User: A minibinder covers a largely hydrophobic helix face and the neighbouring loops on its target, the PTS system mannose/fructose/N-acetylgalactosamine-transporter subunit IIB from the Terrabacteria group. How do they meet?

Target: MIVQVRLDERLIHGEVTTKWLSHLKATHIVVVNDAMANDKFQRNLLKMSVPTNYKCLILSVEKAIDILNDTRSEKLAIFVVVRNPQDLLTLVENVPSINEVNIANFGYLVKADVENKTMINRCLSLDEDDIRCIRLVQEKVPNNYHQVLSDTQKINIKI

Starting binder: DEDKKELQKIVKEIFKRMLKKTKNPFLKIVLKRYKKYIFKEIKNKGISFKELKKLLKQILYHIKIRYGDNGFDFKELLKIVNKV

Computed backbone of the complex, before any changes:
């Protein structure tokens, strides 16, 4: 069972990620990113950032869709993290079991130098295509919110 | 073999500085894992000074992005790495 899909451009966000894993009672974390999945050194660095009591997978988008749609994943408590709105939309469109999305962080590390962005808040700075993708995600997953820290209030955002 | 000892000495110095500065127990665990990983690469694969410099820069970037400053002077750490 996918307990949450989180948009976070840092992927593993230090102690924030560990606190989310505990809060969600997750057993598995799946990091979805093509570049990270194709770089063994980067995968190893990411895996070493996760406490050893959690199973950590670093997958391409295509492989993540395959694994998350496999019926064997239904018995697991899976926390999914994705870097960008485009990959988030692709997951939501191809993984029907995604029922909860946290639009947490994007635009201040990735695309930091891109002009003509809408600054929603200190955590979200979005270009036109990011906005398009997130709106489609919000249409498809009604249970969506903005919550950076697991002990703070969920915020309903209108992108 | 002498190159391996010199590379390990450089790694020990950089991680000693980071471990001394951070009070974050999760980051201490991660730093120890990174140190062990690099030692294994040096011992088993015989990496060059240029390769070590690249690995250390990537590790510092990962730490900065995922854990923030944590009392580190990343400019100073990068200066040490760049002298490798």
């Amino acid at each position: 069972m996918i307990v949450q899909v989180r948009l976070d451009e840092r992927l593993i966000h230090g102690e924030v990620t560990t606190k989310w894993l505990s809060h969600l009672k997750a057993t598995h974390i799946v990091v979805v990113n093509d570049a990270m999945a194709n770089d063994k050194f980067q995968r190893n660095l990411l895996k070493m950032s996760v406490p050893t009591n959690y199973k950590c997978l670093i997958l391409s988008v295509e492989k993540a869709i395959d694994i998350l749609n496999d019926t064997r994943s239904e018995k697991l408590a899976i926390f999914v993290v994705v870097r960008n709105p485009q990959d988030l939309l692709t997951l939501v469109e191809n993984v029907p079991s995604i029922n909860e999305v946290n639009i947490a962080n994007f635009g201040y590390l990735v695309k930091a130098d891109v002009e003509n962005k809408t600054m929603i808040n200190r955590c979200l700075s979005l270009d036109e295509d990011d906005i398009r993708c997130i709106r489609l995600v919000q249409e498809k997953v009604p249970n969506n919110y903005h919550q950076v820290l697991s002990d703070t209030q969920k915020i309903n955002i209108k992108i | 073999d002498e190159d391996k000892k010199e590379l390990q000495k450089i790694v020990k110095e950089i991680f000693k500085r980071m471990l001394k500065k951070t009070k974050n127990p999760f980051l201490k665990i991660v730093l120890k894992r990174y140190k062990k990983y690099i030692f294994k690469e040096i011992k088993n694969k015989g990496i060059s000074f240029k390769e070590l410099k690249k690995l250390l820069k990537q590790i510092l970037y990962h730490i900065k992005i995922r854990y923030g400053d944590n009392g580190f002077d990343f400019k100073e750490l990068l200066k040490i790495v760049n002298k490798v």

Model: The binder's second and third helices lie across target Phe41, Leu45, Leu46, Met48 and Ser49, and reach the loop from target Arg10 to Gly14. All structures and outcomes here come from computed models assessed at the interface, not from measurement. Each mutant is compared with the parent sequence, the best design so far.

User: What happens when the binder changes tyrosine 37 to asparagine, histidine 62 to serine and tyrosine 67 to asparagine?

Model: This mutant ranks far worse, with no reliable placement on the target. In the parent, Tyr37 meets target Phe41, Asn44 and Met48, His62 meets target Gln42, Leu45 and Leu46, and Tyr67 covers target Gly14. Small polar groups probably cannot make up for all three rings.

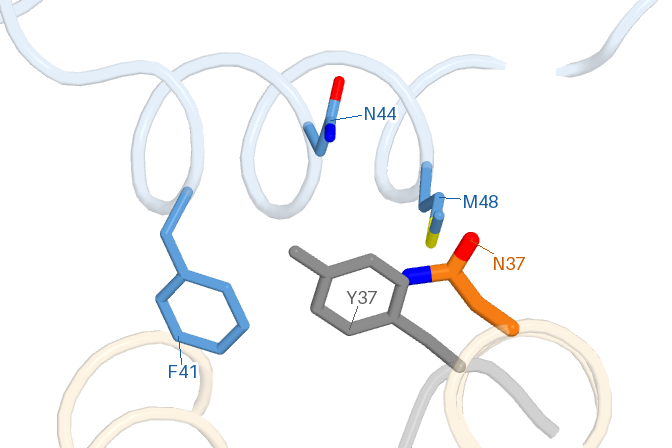
Tyrosine 37 to asparagine, old side chain gray and new orange, with target Phe41, Asn44 and Met48 in blue. In every panel, a dashed line is a polar contact in that particular model; the discussion ignores those that don't recur across predictions.

User: And arginine 33 to phenylalanine, in the second helix?

Model: It is a far poorer predicted binder. Arg33 hydrogen-bonds to the backbone of target Met48 and Val50. Phenylalanine's ring cannot donate such bonds, which may be why no convincing complex emerges.

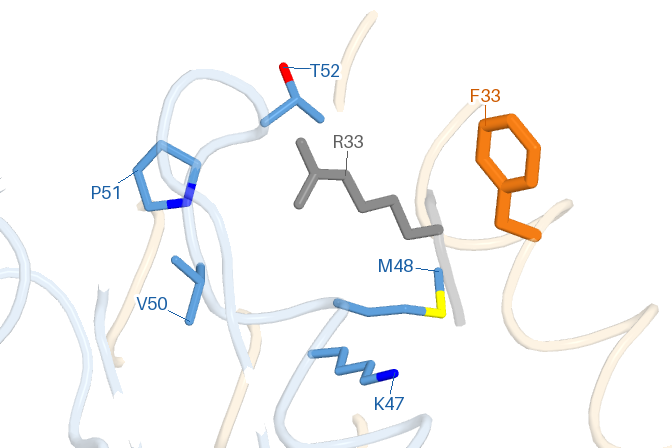
Arginine 33 to phenylalanine, beside target Met48 and Val50.

User: What about valine 30 to threonine, tyrosine 34 to alanine and leucine 55 to phenylalanine?

Model: The mutant comes out behind in the prediction. Tyr34 rests against target Leu45 and Met48 and bonds to the Leu45 backbone, whereas alanine hardly reaches either. Binder position 30 shifts from target Ser49 to Met48, while 55 stays on target Phe41. Lost hydrophobic cover is a plausible cause.

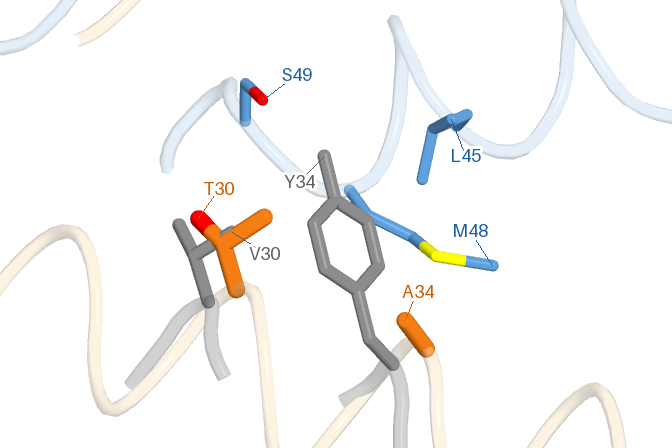
Tyrosine 34 to alanine and valine 30 to threonine, with target Leu45, Met48 and Ser49.

User: Phenylalanine 26 to alanine, tyrosine 37 to aspartate and isoleucine 65 to tyrosine?

Model: Together they rank far worse, and the binder's placement is uncertain. The parent's Phe26 touches target Glu15, and Ile65 meets target Arg10 and Leu109. Aspartate at 37 may suit hydrophobic target Phe41 and Met48 poorly, but any of the three could contribute.

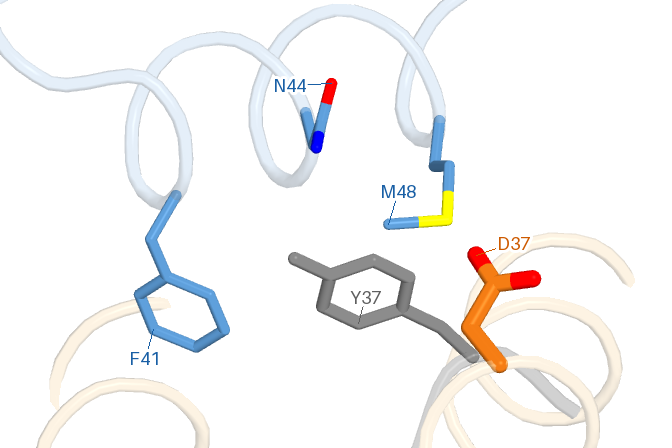
Tyrosine 37 to aspartate, laid onto the parent's pose, with target Phe41, Asn44 and Met48.

User: How do asparagine 24 to serine, tyrosine 67 to phenylalanine and asparagine 82 to aspartate fare?

Model: They rank about level with the parent, which stays. Ser24, in a binder loop, gains a hydrogen bond to target Glu15, Phe67 adds target Ser49 to its Gly14 contact, and position 82 remains off the interface. Extra contacts need not improve a design.

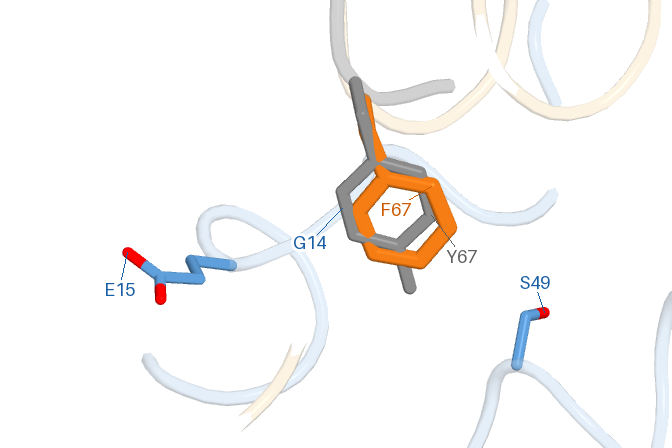
Tyrosine 67 to phenylalanine, with target Gly14, Glu15 and Ser49.

User: What of tyrosine 34 to phenylalanine, tyrosine 61 to glutamate and tyrosine 67 to phenylalanine?

Model: This is a far better predicted binder and becomes the parent sequence. Phe34 gives up the backbone hydrogen bond but still covers target Leu45 and Met48, Phe67 again reaches target Ser49, and Glu61 makes no lasting contact. Binder His62 switches its hydrogen bond from target Gln42 to Ser49. A ring without a hydroxyl may be easier to bury at 34, though that replacement is not isolated here.

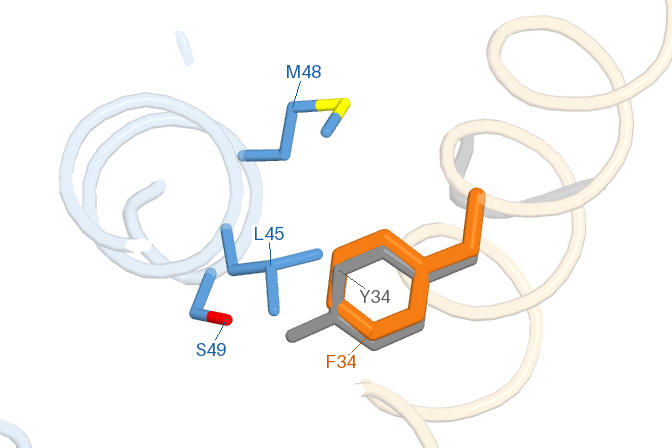
Tyrosine 34 to phenylalanine, with target Leu45, Met48 and Ser49.

User: Arginine 33 to histidine?

Model: It falls far behind in the prediction, without a dependable pose. Histidine can donate hydrogen bonds, but is probably too short to reach the backbone of target Met48 and Val50 as arginine does.

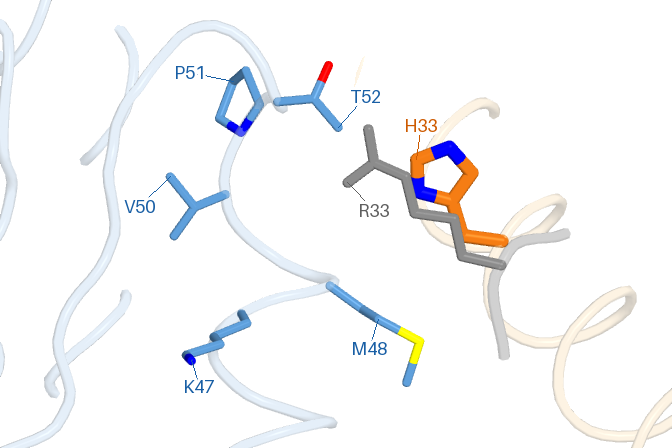
Arginine 33 to histidine, near target Met48 and Val50.

User: And leucine 55 to tyrosine, in the third helix?

Model: The mutant ranks better and is the new parent sequence. Both side chains lie against target Phe41, so the contacts alone do not explain the gain. An aromatic ring may offer that phenylalanine a broader surface.

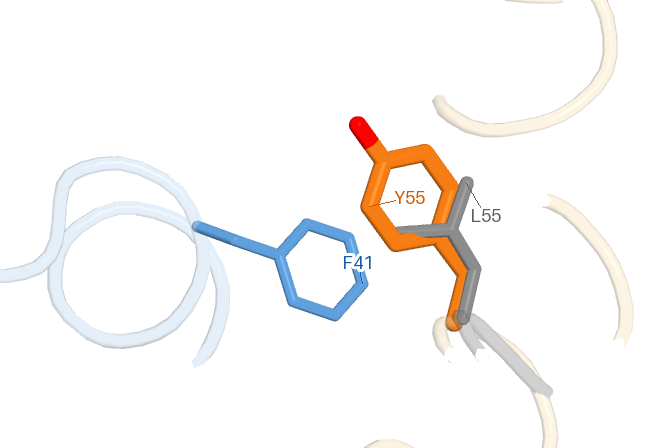
Leucine 55 to tyrosine, beside target Phe41.

User: What follows from glutamine 58 to phenylalanine, isoleucine 65 to alanine and arginine 66 to phenylalanine?

Model: The result is a far poorer predicted binder. Phe58 spreads from target Phe41 onto Gln42 and Leu45, but Ala65 no longer rests on target Arg10 and Leu109, holding only a backbone bond to Arg10. Phe66 loses arginine's bond to the target Arg10 backbone. The losses along the loops seem to outweigh the added cover.

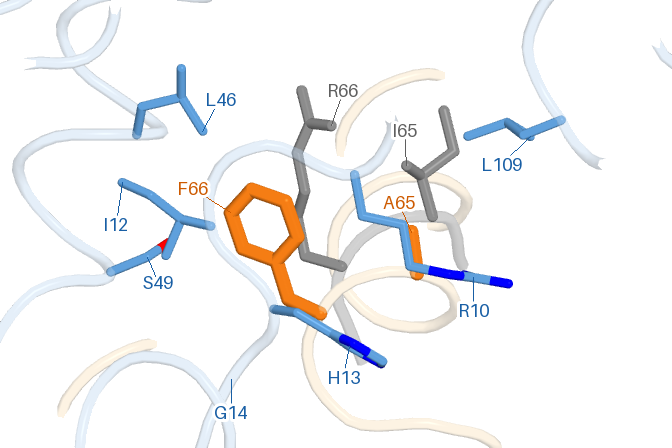
Arginine 66 to phenylalanine and isoleucine 65 to alanine, with target Arg10, Ile12 and Leu109.

User: How about arginine 33 to phenylalanine, phenylalanine 34 to tyrosine and arginine 66 to lysine?

Model: This ranks far worse, and no trustworthy complex is modelled. Both parent arginines bond to target backbone, while Phe34 covers target Leu45 and Met48. Phenylalanine at 33 is damaging alone in the starting design, so this says little about lysine at 66.

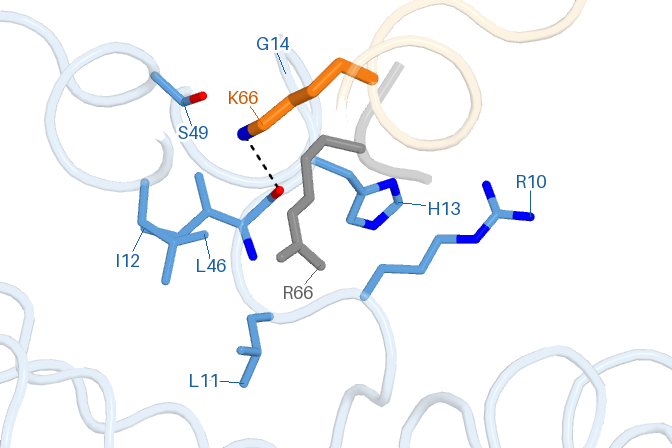
Arginine 66 to lysine, with target Arg10, Ile12 and Gly14.

User: Glutamine 58 to glutamate?

Model: It comes out about even in the prediction, and the parent stays. Glu58 keeps the contact with target Phe41 and adds a hydrogen bond to Gln42, but sits near the like charge of target Asp39. The two effects may cancel.

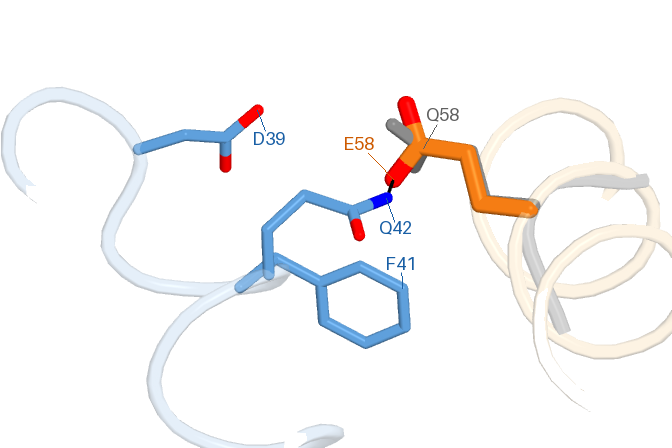
Glutamine 58 to glutamate, with target Asp39, Phe41 and Gln42.

User: What happens with arginine 33 to tyrosine, tyrosine 37 to valine and phenylalanine 67 to threonine?

Model: The mutant is a much poorer predicted binder, with no well-defined placement. It removes the arginine that bonds to target Met48 and Val50, along with the rings over target Phe41 and Gly14. Valine and threonine also tend to favor helices less, which could add to the cost.

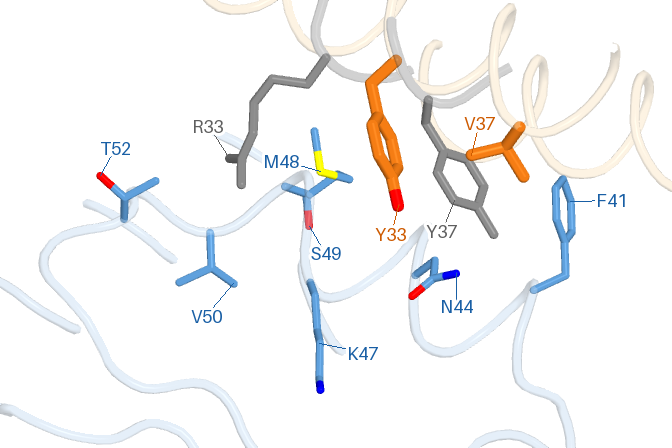
Arginine 33 to tyrosine and tyrosine 37 to valine, with target Phe41, Asn44, Met48 and Val50.

User: And valine 30 to leucine, phenylalanine 34 to tyrosine and isoleucine 38 to alanine?

Model: These come out far behind in the prediction. Leu30 adds target Met48 and Tyr34 regains the bond to the target Leu45 backbone, but Ala38 loses target Phe41. Binder Arg33 and His62 also lose their bonds to target Val50 and Ser49, respectively. The second helix may be seated less well.

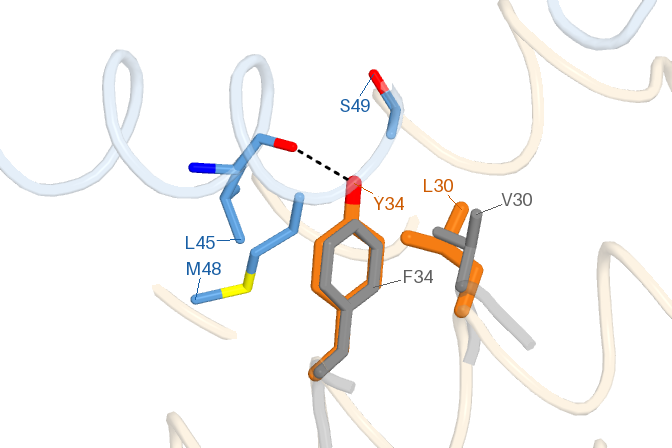
Phenylalanine 34 to tyrosine and valine 30 to leucine, with target Leu45, Met48 and Ser49.

User: Asparagine 24 to leucine, isoleucine 59 to leucine and arginine 66 to leucine?

Model: That combination ranks far worse. Ile59 fits against target Phe41 and Leu45, whereas leucine only grazes Leu45. Leu66 keeps target Ile12 and Gly14 but loses the bond to the Arg10 backbone, and binder position 24 has little contact either way. Both shape at 59 and hydrogen bonding at 66 may matter.

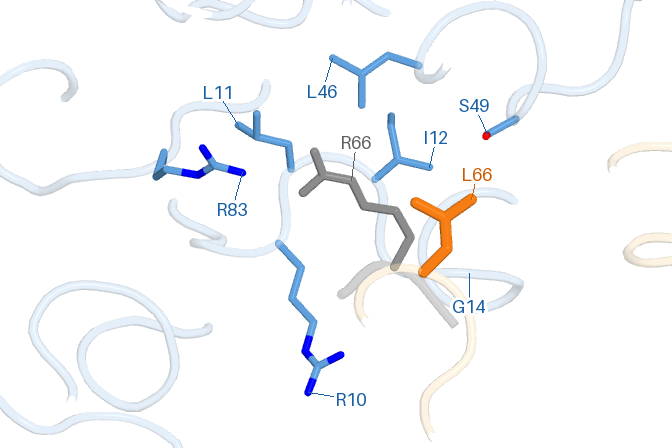
Arginine 66 to leucine, with target Arg10, Ile12, Gly14 and Arg83.

User: How do leucine 7 to glutamine, histidine 62 to phenylalanine and phenylalanine 72 to leucine compare?

Model: This mutant comes out ahead in the prediction and becomes the parent sequence. Phe62 stays on target Leu45 and Leu46, and lies against Ser49 where histidine makes a hydrogen bond. A nonpolar ring plausibly suits those leucines better. Binder positions 7 and 72 have no steady contact with the target, but could contribute through the fold.

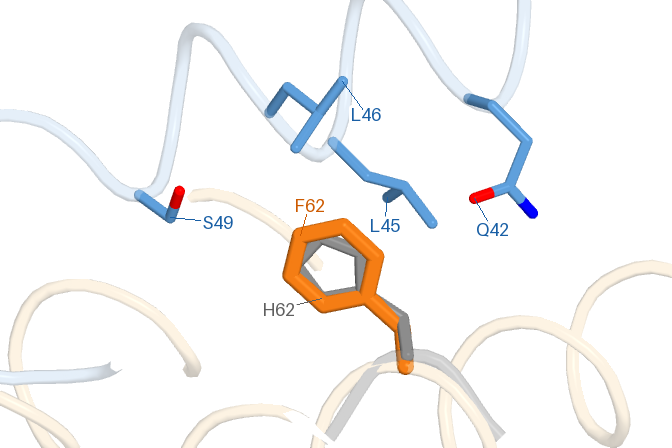
Histidine 62 to phenylalanine, with target Leu45, Leu46 and Ser49.

User: What about phenylalanine 26 to tyrosine, isoleucine 38 to tyrosine and tyrosine 55 to glutamine?

Model: It is a poorer predicted binder. Tyr26 keeps target Glu15 and trades Pro51 for Thr18. Tyr38 and Gln55 still touch target Phe41, but binder Tyr37 no longer does. A less snug enclosure of Phe41 may be responsible.

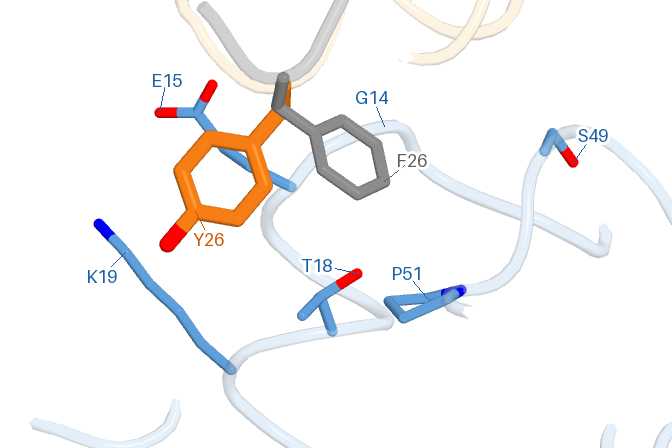
Phenylalanine 26 to tyrosine, with target Glu15, Thr18 and Pro51.

User: Which design is best overall?

Model: The current parent, which ranks far better than the start and has a confidently predicted interface. It carries leucine 7 to glutamine, tyrosine 34 to phenylalanine, leucine 55 to tyrosine, tyrosine 61 to glutamate, histidine 62 to phenylalanine, tyrosine 67 to phenylalanine and phenylalanine 72 to leucine.

Final binder: DEDKKEQQKIVKEIFKRMLKKTKNPFLKIVLKRFKKYIFKEIKNKGISFKELKKYLKQILEFIKIRFGDNGLDFKELLKIVNKV

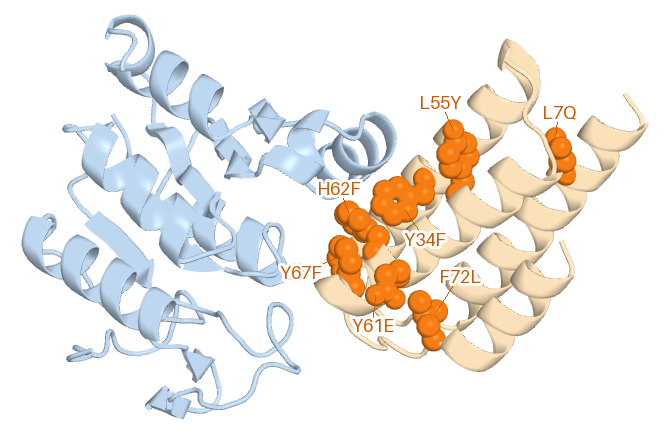
The final complex, target pale blue and binder pale orange, with side chains that differ from the start as orange spheres.

User: What does this target want from a binder?

Model: The predictions favor close hydrophobic cover of the target helix. Phenylalanines at binder 34, 62 and 67 span target Leu45, Leu46, Met48 and Ser49, while binder Tyr37, Ile38, Tyr55 and Ile59 surround target Phe41. They also favor arginines at binder 33 and 66, bonding to target backbone. The evidence is clearest for Arg33 and Tyr55, where single replacements isolate the effect; the rest is inferred from combinations. Binder position 58 accepts glutamine or glutamate. The predictions argue against replacing Arg33 with a ring, shrinking interface side chains to small or polar ones, and giving up hydrophobic fit for an extra hydrogen bond.